A binder at this site on carboxylesterase NlhH, from Pseudomonas aeruginosa, faces a mixed chemical problem. The surface is largely made of loops, where nonpolar side chains lie among exposed backbone groups and charges of both signs. Covering the greasy parts can mean taking water away from their polar neighbors, which then need new partners. Every structure and binding outcome here is computed, not measured.

The target sequence is MPACRQALSLGELDEALDGRRLLVAGDSAGGNLAAALCLALRDSGAPSPAAQILLYPLLSAAPSPSRIDCADAPLLGLGDVQACLDAYLPLAALHRQPLALPLEAADFTGLPPAFVAVAEFDPLRDDGERYGAALRAAGGEAGFYPGSGLVHGCLRGHGIDEVEALHEALRRAVQGFLAEDSGER

The starting minibinder, 71 residues long, is MEIDEDIDLDGLSDKELISELRELVEASGDYSARRRITKSFLDQKDLSPRIRKYLKNVYSIYADMADDEEI

A model of the two together, with the target as the first chain:
Amino acid sequence: MPACRQALSLGELDEALDGRRLLVAGDSAGGNLAAALCLALRDSGAPSPAAQILLYPLLSAAPSPSRIDCADAPLLGLGDVQACLDAYLPLAALHRQPLALPLEAADFTGLPPAFVAVAEFDPLRDDGERYGAALRAAGGEAGFYPGSGLVHGCLRGHGIDEVEALHEALRRAVQGFLAEDSGER
Amino acid sequence: MEIDEDIDLDGLSDKELISELRELVEASGDYSARRRITKSFLDQKDLSPRIRKYLKNVYSIYADMADDEEI
Repeated sequence: MPACRQALSLGELDEALDGRRLLVAGDSAGGNLAAALCLALRDSGAPSPAAQILLYPLLSAAPSPSRIDCADAPLLGLGDVQACLDAYLPLAALHRQPLALPLEAADFTGLPPAFVAVAEFDPLRDDGERYGAALRAAGGEAGFYPGSGLVHGCLRGHGIDEVEALHEALRRAVQGFLAEDSGER
Repeated sequence: MEIDEDIDLDGLSDKELISELRELVEASGDYSARRRITKSFLDQKDLSPRIRKYLKNVYSIYADMADDEEI
């Protein structure tokens, strides 16, 4: 799911939306792009999205317990994550760049409120958890969905109670962010 | 890789079961085969509740991917 980034400045986009702000959302690598967009907008002084919605996002190249614990997971294992990082960021110096890997940011203040969902059986589980924690530690808002029983890419699955629960939590989070942005609270 | 609905998984820990599933589905050629392999795992008797939830989600994803290929 691509970020809402385009050639228009955020000021021009905000005017085009009649004062409404955008939500940015992404899963896996798209979650990386959504979080990186929020950092880029903050760093440029542009208006921020109303919220960021991150679904089992890829946010770090650092080792983590979940990468070890879920190294052999189907759908996405540690080897798959490393192959993605090698293709995305072939130079090791890029692994410290916050706009490439958002967990590398030194400062998490001034970022939009987040809804972060992870999956229990996912090498990337700790990336999402750490990002939510970093936002909260900086005084920001980050809802967290731990995804008990779920796997990477879980939202493709149908007829699963645990997936339906995530859909409902996501729906509530989106509704809450849109209500706050509209000033209905 | 041979698709065998009578795969014997008796005695495997949850971690070993996950690793075996990965090995078999990665050797498989299409999502319909991966769905069948995952179903065979899900049909095992003494699965822990935790691993059963895991297998249901994996199965549902491969089922969705298999349906997309048939379109």

The binder meets the target through its first and third helices. Each design is made from the working design, the best so far, and compared with it. At the outset, that is the starting sequence.

We begin with D68E, on the binder's third helix, where Asp68 forms a salt bridge with target Arg156. The predicted binding verdict is neutral. Glutamate makes the same bridge, suggesting that this pairing can accommodate an extra methylene. Asp68 stays.

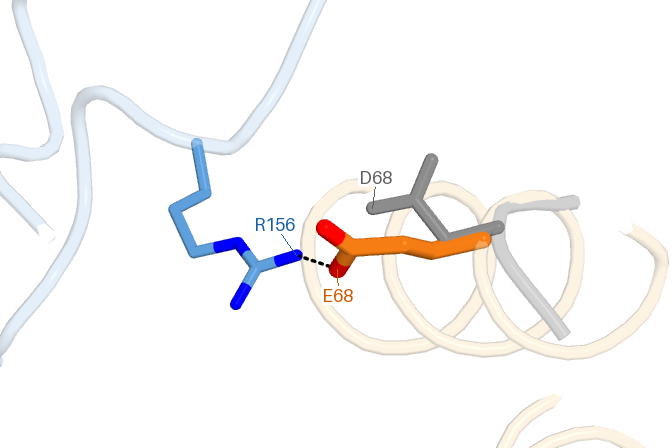
D68E beside target Arg156, with the old side chain gray, the new one orange and target residues blue. In every panel, a dashed line is a polar contact in that particular model; a bond that most other predictions lack is treated as absent in the text.

K53R changes a lysine on the same helix that rests against target Gly149 and Glu162. This variant is predicted to leave the binder about as able to bind as before. Arginine keeps the positive charge and the Glu162 contact, though it leaves Gly149. The working design is unchanged.

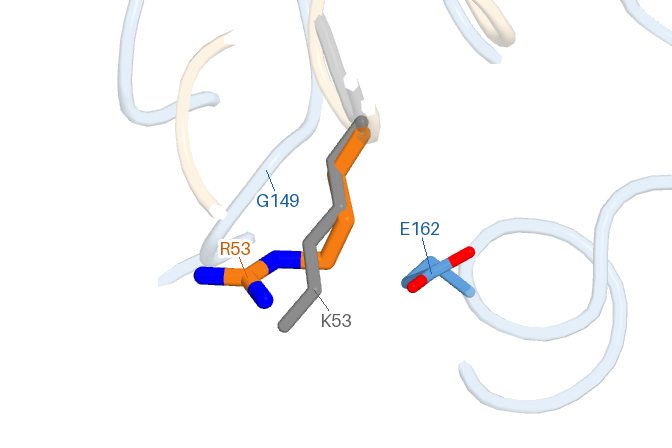
K53R with target Gly149 and Glu162.

K56E and Y62Q come together on the third helix, where Lys56 grazes target Ile160 and Tyr62 lies against target Leu75. Predicted binding is far weaker than that of the working design. The variant cannot be placed reliably on the target, so there are no new contacts to read. Losing the aromatic cover over Leu75 could matter, as could the charge reversal. Neither substitution is kept.

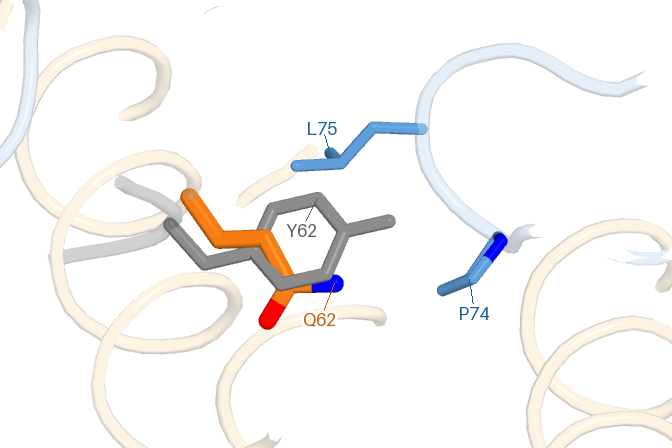
Y62Q with target Pro74 and Leu75.

D64E lengthens a third-helix aspartate that forms a salt bridge with target Arg156 and both touches and hydrogen-bonds to target His158. Versus the working design, the variant is predicted to be about an equally good binder. Glutamate still touches both residues but loses the bridge and the hydrogen bond. The contacts do not explain why this costs so little. Asp64 remains.

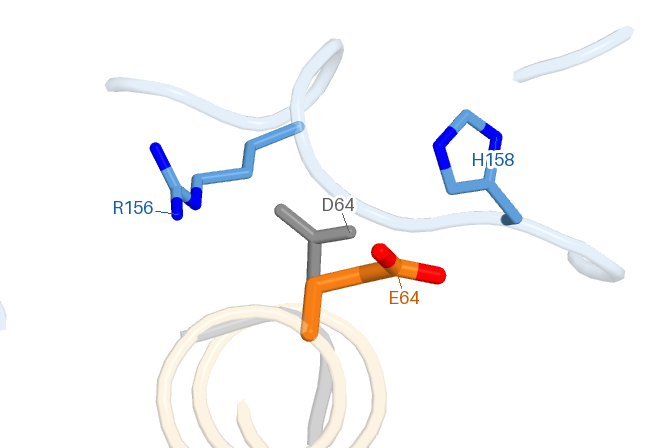
D64E with target Arg156 and His158.

R50D reverses a charge on the third helix, where Arg50 pairs with target Glu120 and leans on target Phe121. The variant is computed to be the weaker binder. Aspartate finds no consistent partner, and binder Ile18 loses Phe121 as well. Arginine probably suits this spot because it offers both a positive tip for the acid and a long stem for the ring. Arg50 stays.

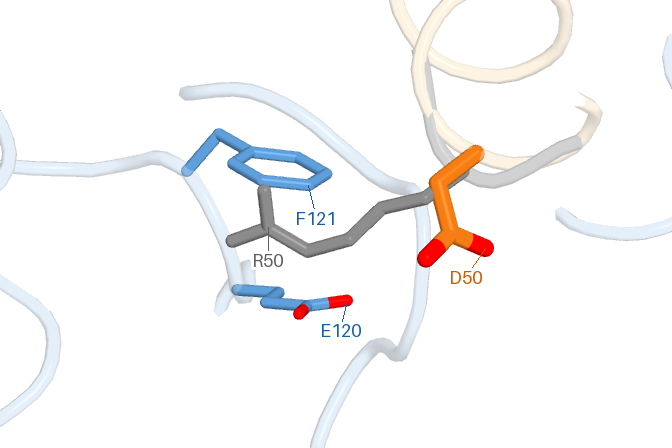
R50D with target Glu120 and Phe121.

The next design combines S19A and I61L. Ser19, on the first helix, touches target Asp72, while Ile61, on the third, contacts target Leu75 and Arg156. Against the working design, the prediction is weaker binding. Both new residues keep those contacts, and Leu61 adds target Gly153 and Cys154. Binder Lys53 gains a bridge to target Glu162, but binder Val58 and Met65 lose target Val151 and Arg156, respectively. These mixed changes single out neither substitution, and both are dropped.

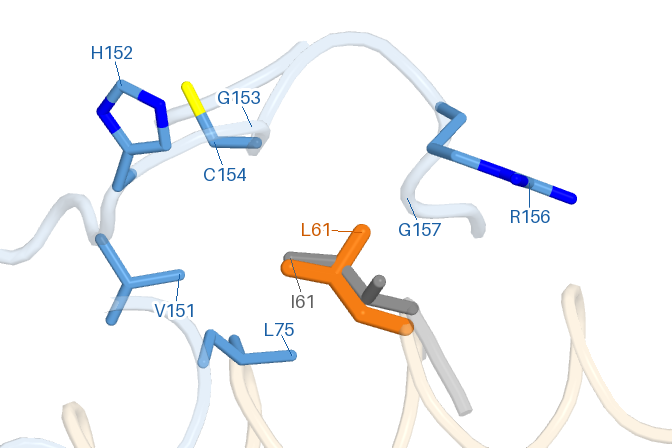
I61L with target residues including Leu75, Gly153, Cys154 and Arg156.

R22L is paired with D64E, which again alters the aspartate bonded to target Arg156 and His158. Arg22, on the first helix, touches target Asp72 and Pro74, hydrogen-bonds to the backbone of target Ala73 and bridges to target Asp80. The predicted verdict is unfavorable. Leucine keeps only the Asp72 and Pro74 contacts, and Glu64 again lacks its polar bonds. Since D64E alone changes little, losing arginine's polar interactions is the likelier cause. The pair is set aside.

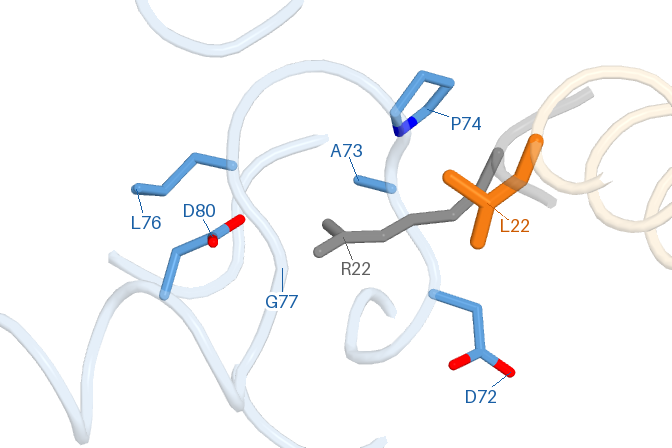
R22L with target residues including Asp72, Ala73, Pro74 and Asp80.

I18E and K53G affect both helices: Ile18 on the first sits against target Phe121, and Lys53 on the third against target Gly149 and Glu162. The variant is expected to be less able to bind. Glu18 only skims target Asp72 and Phe121, and Gly53 retains just a faint touch on Gly149. A charge is a poor substitute for hydrocarbon beside a ring, and glycine tends to loosen helices, so either could contribute. Neither is kept.

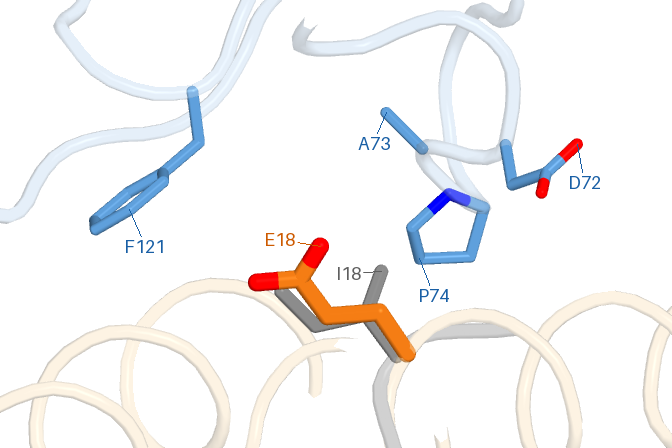
I18E with target Asp72, Ala73, Pro74 and Phe121.

I18K alone puts the opposite charge in place of the isoleucine against target Phe121. Its computed binding is weaker than that of the working design. Like glutamate, lysine merely brushes Phe121 and target Asp72. With neither charge making firm contact, the position seems to favor nonpolar packing. Ile18 stays.

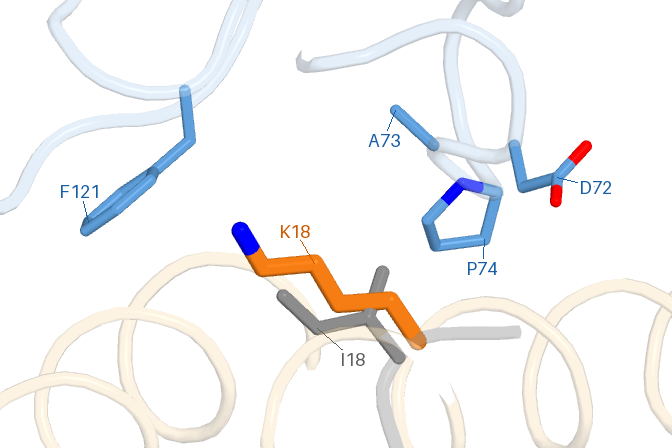
I18K with target Asp72, Ala73, Pro74 and Phe121.

Now K53R, at the lysine beside target Gly149 and Glu162, is combined with N57L. Asn57, on the third helix, touches target Leu150, Val151 and Cys154 and hydrogen-bonds to the Val151 backbone. Versus the working design, this variant is predicted to be the stronger binder. Leucine gives up the hydrogen bond but keeps those neighbors and reaches target Ile160, while Arg53 hardly meets Glu162. Binder Arg22 and Tyr62 also gain hydrogen bonds to the backbone of target Pro74, although some packing elsewhere is lost.

Because K53R alone is neutral, leucine probably supplies the gain by covering a nonpolar patch better than an amide can. Both substitutions enter the working design.

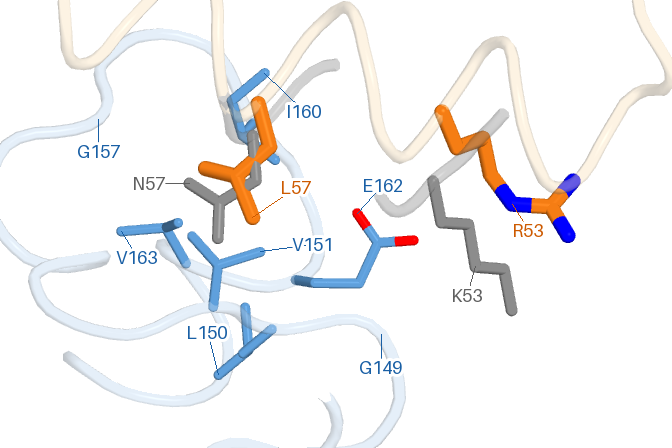
N57L and K53R with target residues including Leu150, Val151, Ile160 and Glu162.

L21I and E26Y both alter the first helix. Leu21 lies against target Pro74, and Glu26 sits close to the like charge of target Asp80. The variant is computed to be much the weaker binder. It has no dependable position on the target, even though a possible repulsion has been removed. Isoleucine's branching near the backbone or tyrosine's bulk might be responsible, but no contacts are available to decide. Both are discarded.

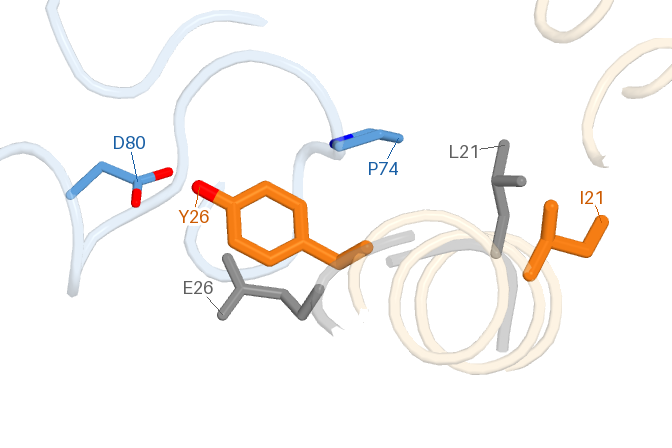
E26Y and L21I, laid onto the earlier design's pose, with target Pro74 and Asp80.

Y54M replaces a third-helix tyrosine that touches target Phe121 and Val151. Against the working design, the prediction is stronger binding. Methionine keeps both contacts and adds target Pro74, which binder Leu21 and Arg22 now leave. Binder Ile18 regains Phe121, Arg53 bridges to target Glu162, and Leu57 reaches target Val163. A flexible side chain may let the helices settle more comfortably than a rigid ring does. Met54 joins the working design.

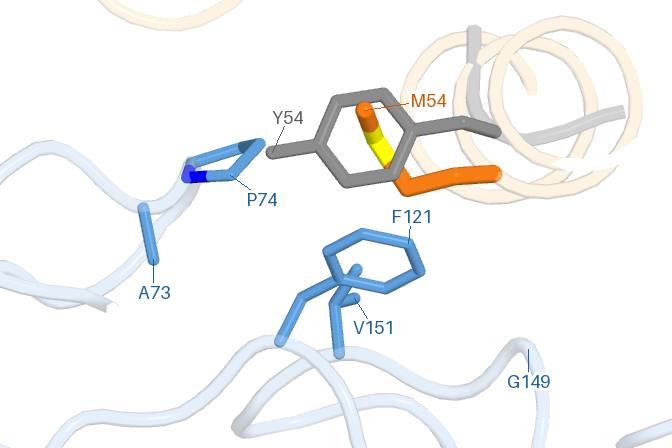
Y54M with target residues including Pro74, Phe121 and Val151.

S19G comes with L57M. Binder Ser19 now hydrogen-bonds to target Asp72, and binder Leu57 contacts target Leu150, Val151, Cys154, Ile160 and Val163. The predicted verdict is strongly unfavorable. Glycine has no lasting contact with the target, and methionine loses Cys154. The missing hydroxyl, a looser first helix or a poorer fit at position 57 could each play a part. Neither substitution is carried forward.

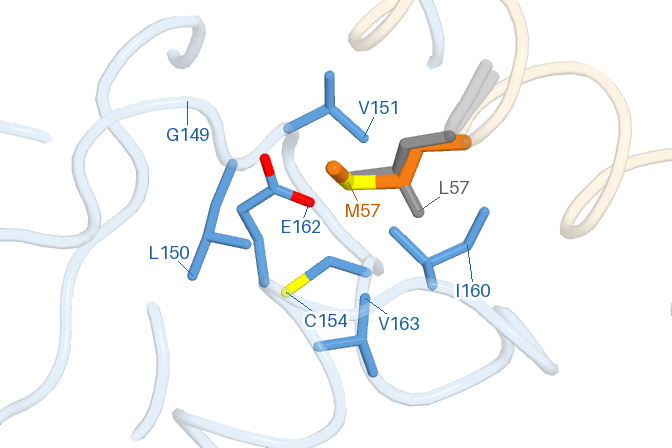
L57M with target residues including Leu150, Val151, Cys154, Ile160 and Val163.

R50E and D68E alter the binder's salt bridges to target Glu120 and Arg156, respectively; Arg50 also touches target Phe121. The variant is predicted to be far less able to bind. Glu68 keeps its bridge, but Glu50 has only a glancing contact with Phe121, and binder Ile18 and Ser19 lose their partners. Given the earlier results for D68E and R50D, an acid facing Glu120 is the likely problem. The working design stands.

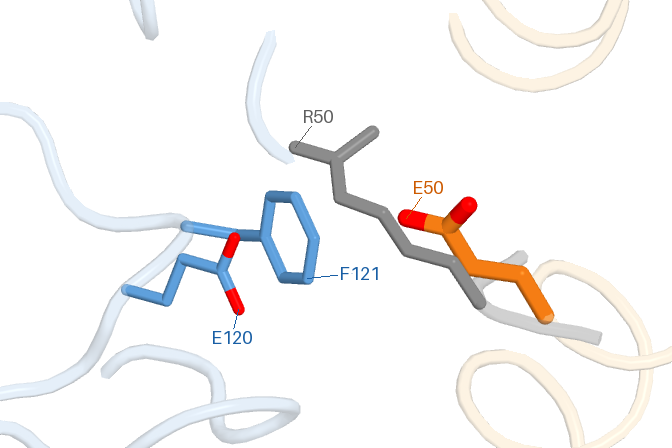
R50E with target Glu120 and Phe121.

M54R and I61V both change the third helix, where Met54 touches target Pro74, Phe121 and Val151, and Ile61 touches target Leu75 and Arg156. Computed binding is on par with that of the working design. Valine preserves isoleucine's contacts, while arginine keeps only Phe121. Arginine is long and flexible like methionine, which may explain the tolerance, though the two substitutions could also offset each other. Met54 and Ile61 remain.

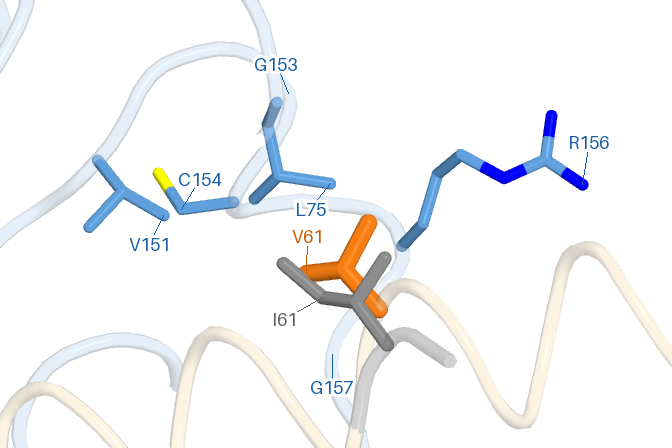
I61V with target residues including Leu75, Val151 and Arg156.

S19Y and L57I replace the binder serine bonded to target Asp72 and the binder leucine on the patch around target Val151. Versus the working design, the variant is predicted to be a much weaker binder. Tyrosine touches Asp72 without the hydrogen bond, while isoleucine keeps all of leucine's neighbors. The lost bond, tyrosine's size or isoleucine's different shape may be at fault, and this design cannot separate them. Both are dropped.

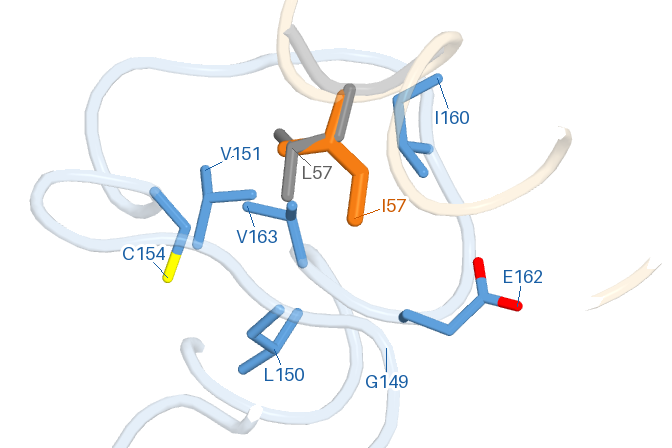
L57I with target residues including Leu150, Val151, Cys154, Ile160 and Val163.

The best design overall carries K53R, Y54M and N57L. It is predicted to bind better than the starting design, and its interface is modelled with confidence.

Its sequence is MEIDEDIDLDGLSDKELISELRELVEASGDYSARRRITKSFLDQKDLSPRIRRMLKLVYSIYADMADDEEI

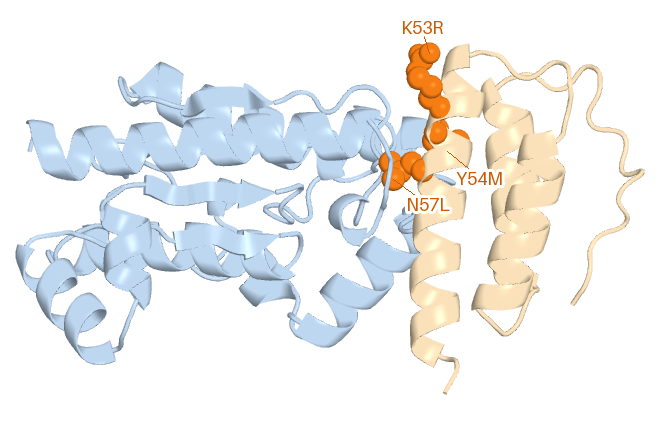
The final complex, with the target pale blue, the binder pale orange and side chains that differ from the start as orange spheres.

The predictions favor a nonpolar center with matched charges around it. At the center, they favor leucine at binder position 57, over target Leu150, Val151, Cys154, Ile160 and Val163, and a flexible side chain such as methionine at 54. Binder Ile18 supplies hydrocarbon for target Phe121, while binder Val58, Ile61 and Tyr62 cover target Leu75.

Around that center, they favor arginine at binder position 50 for target Glu120 and, less directly, at 22 for target Asp80 and the Ala73 backbone. Either lysine or arginine serves at binder position 53, near target Glu162, and either acid serves at 64 and 68, near target Arg156. Serine is the safest choice at binder position 19, beside target Asp72, although it is never changed alone.

The predictions argue most clearly against an acid at binder position 50 or a charge at 18. They also advise caution with the paired changes at 21 and 26 and at 56 and 62, each of which leaves the binder without a reliable modelled fit.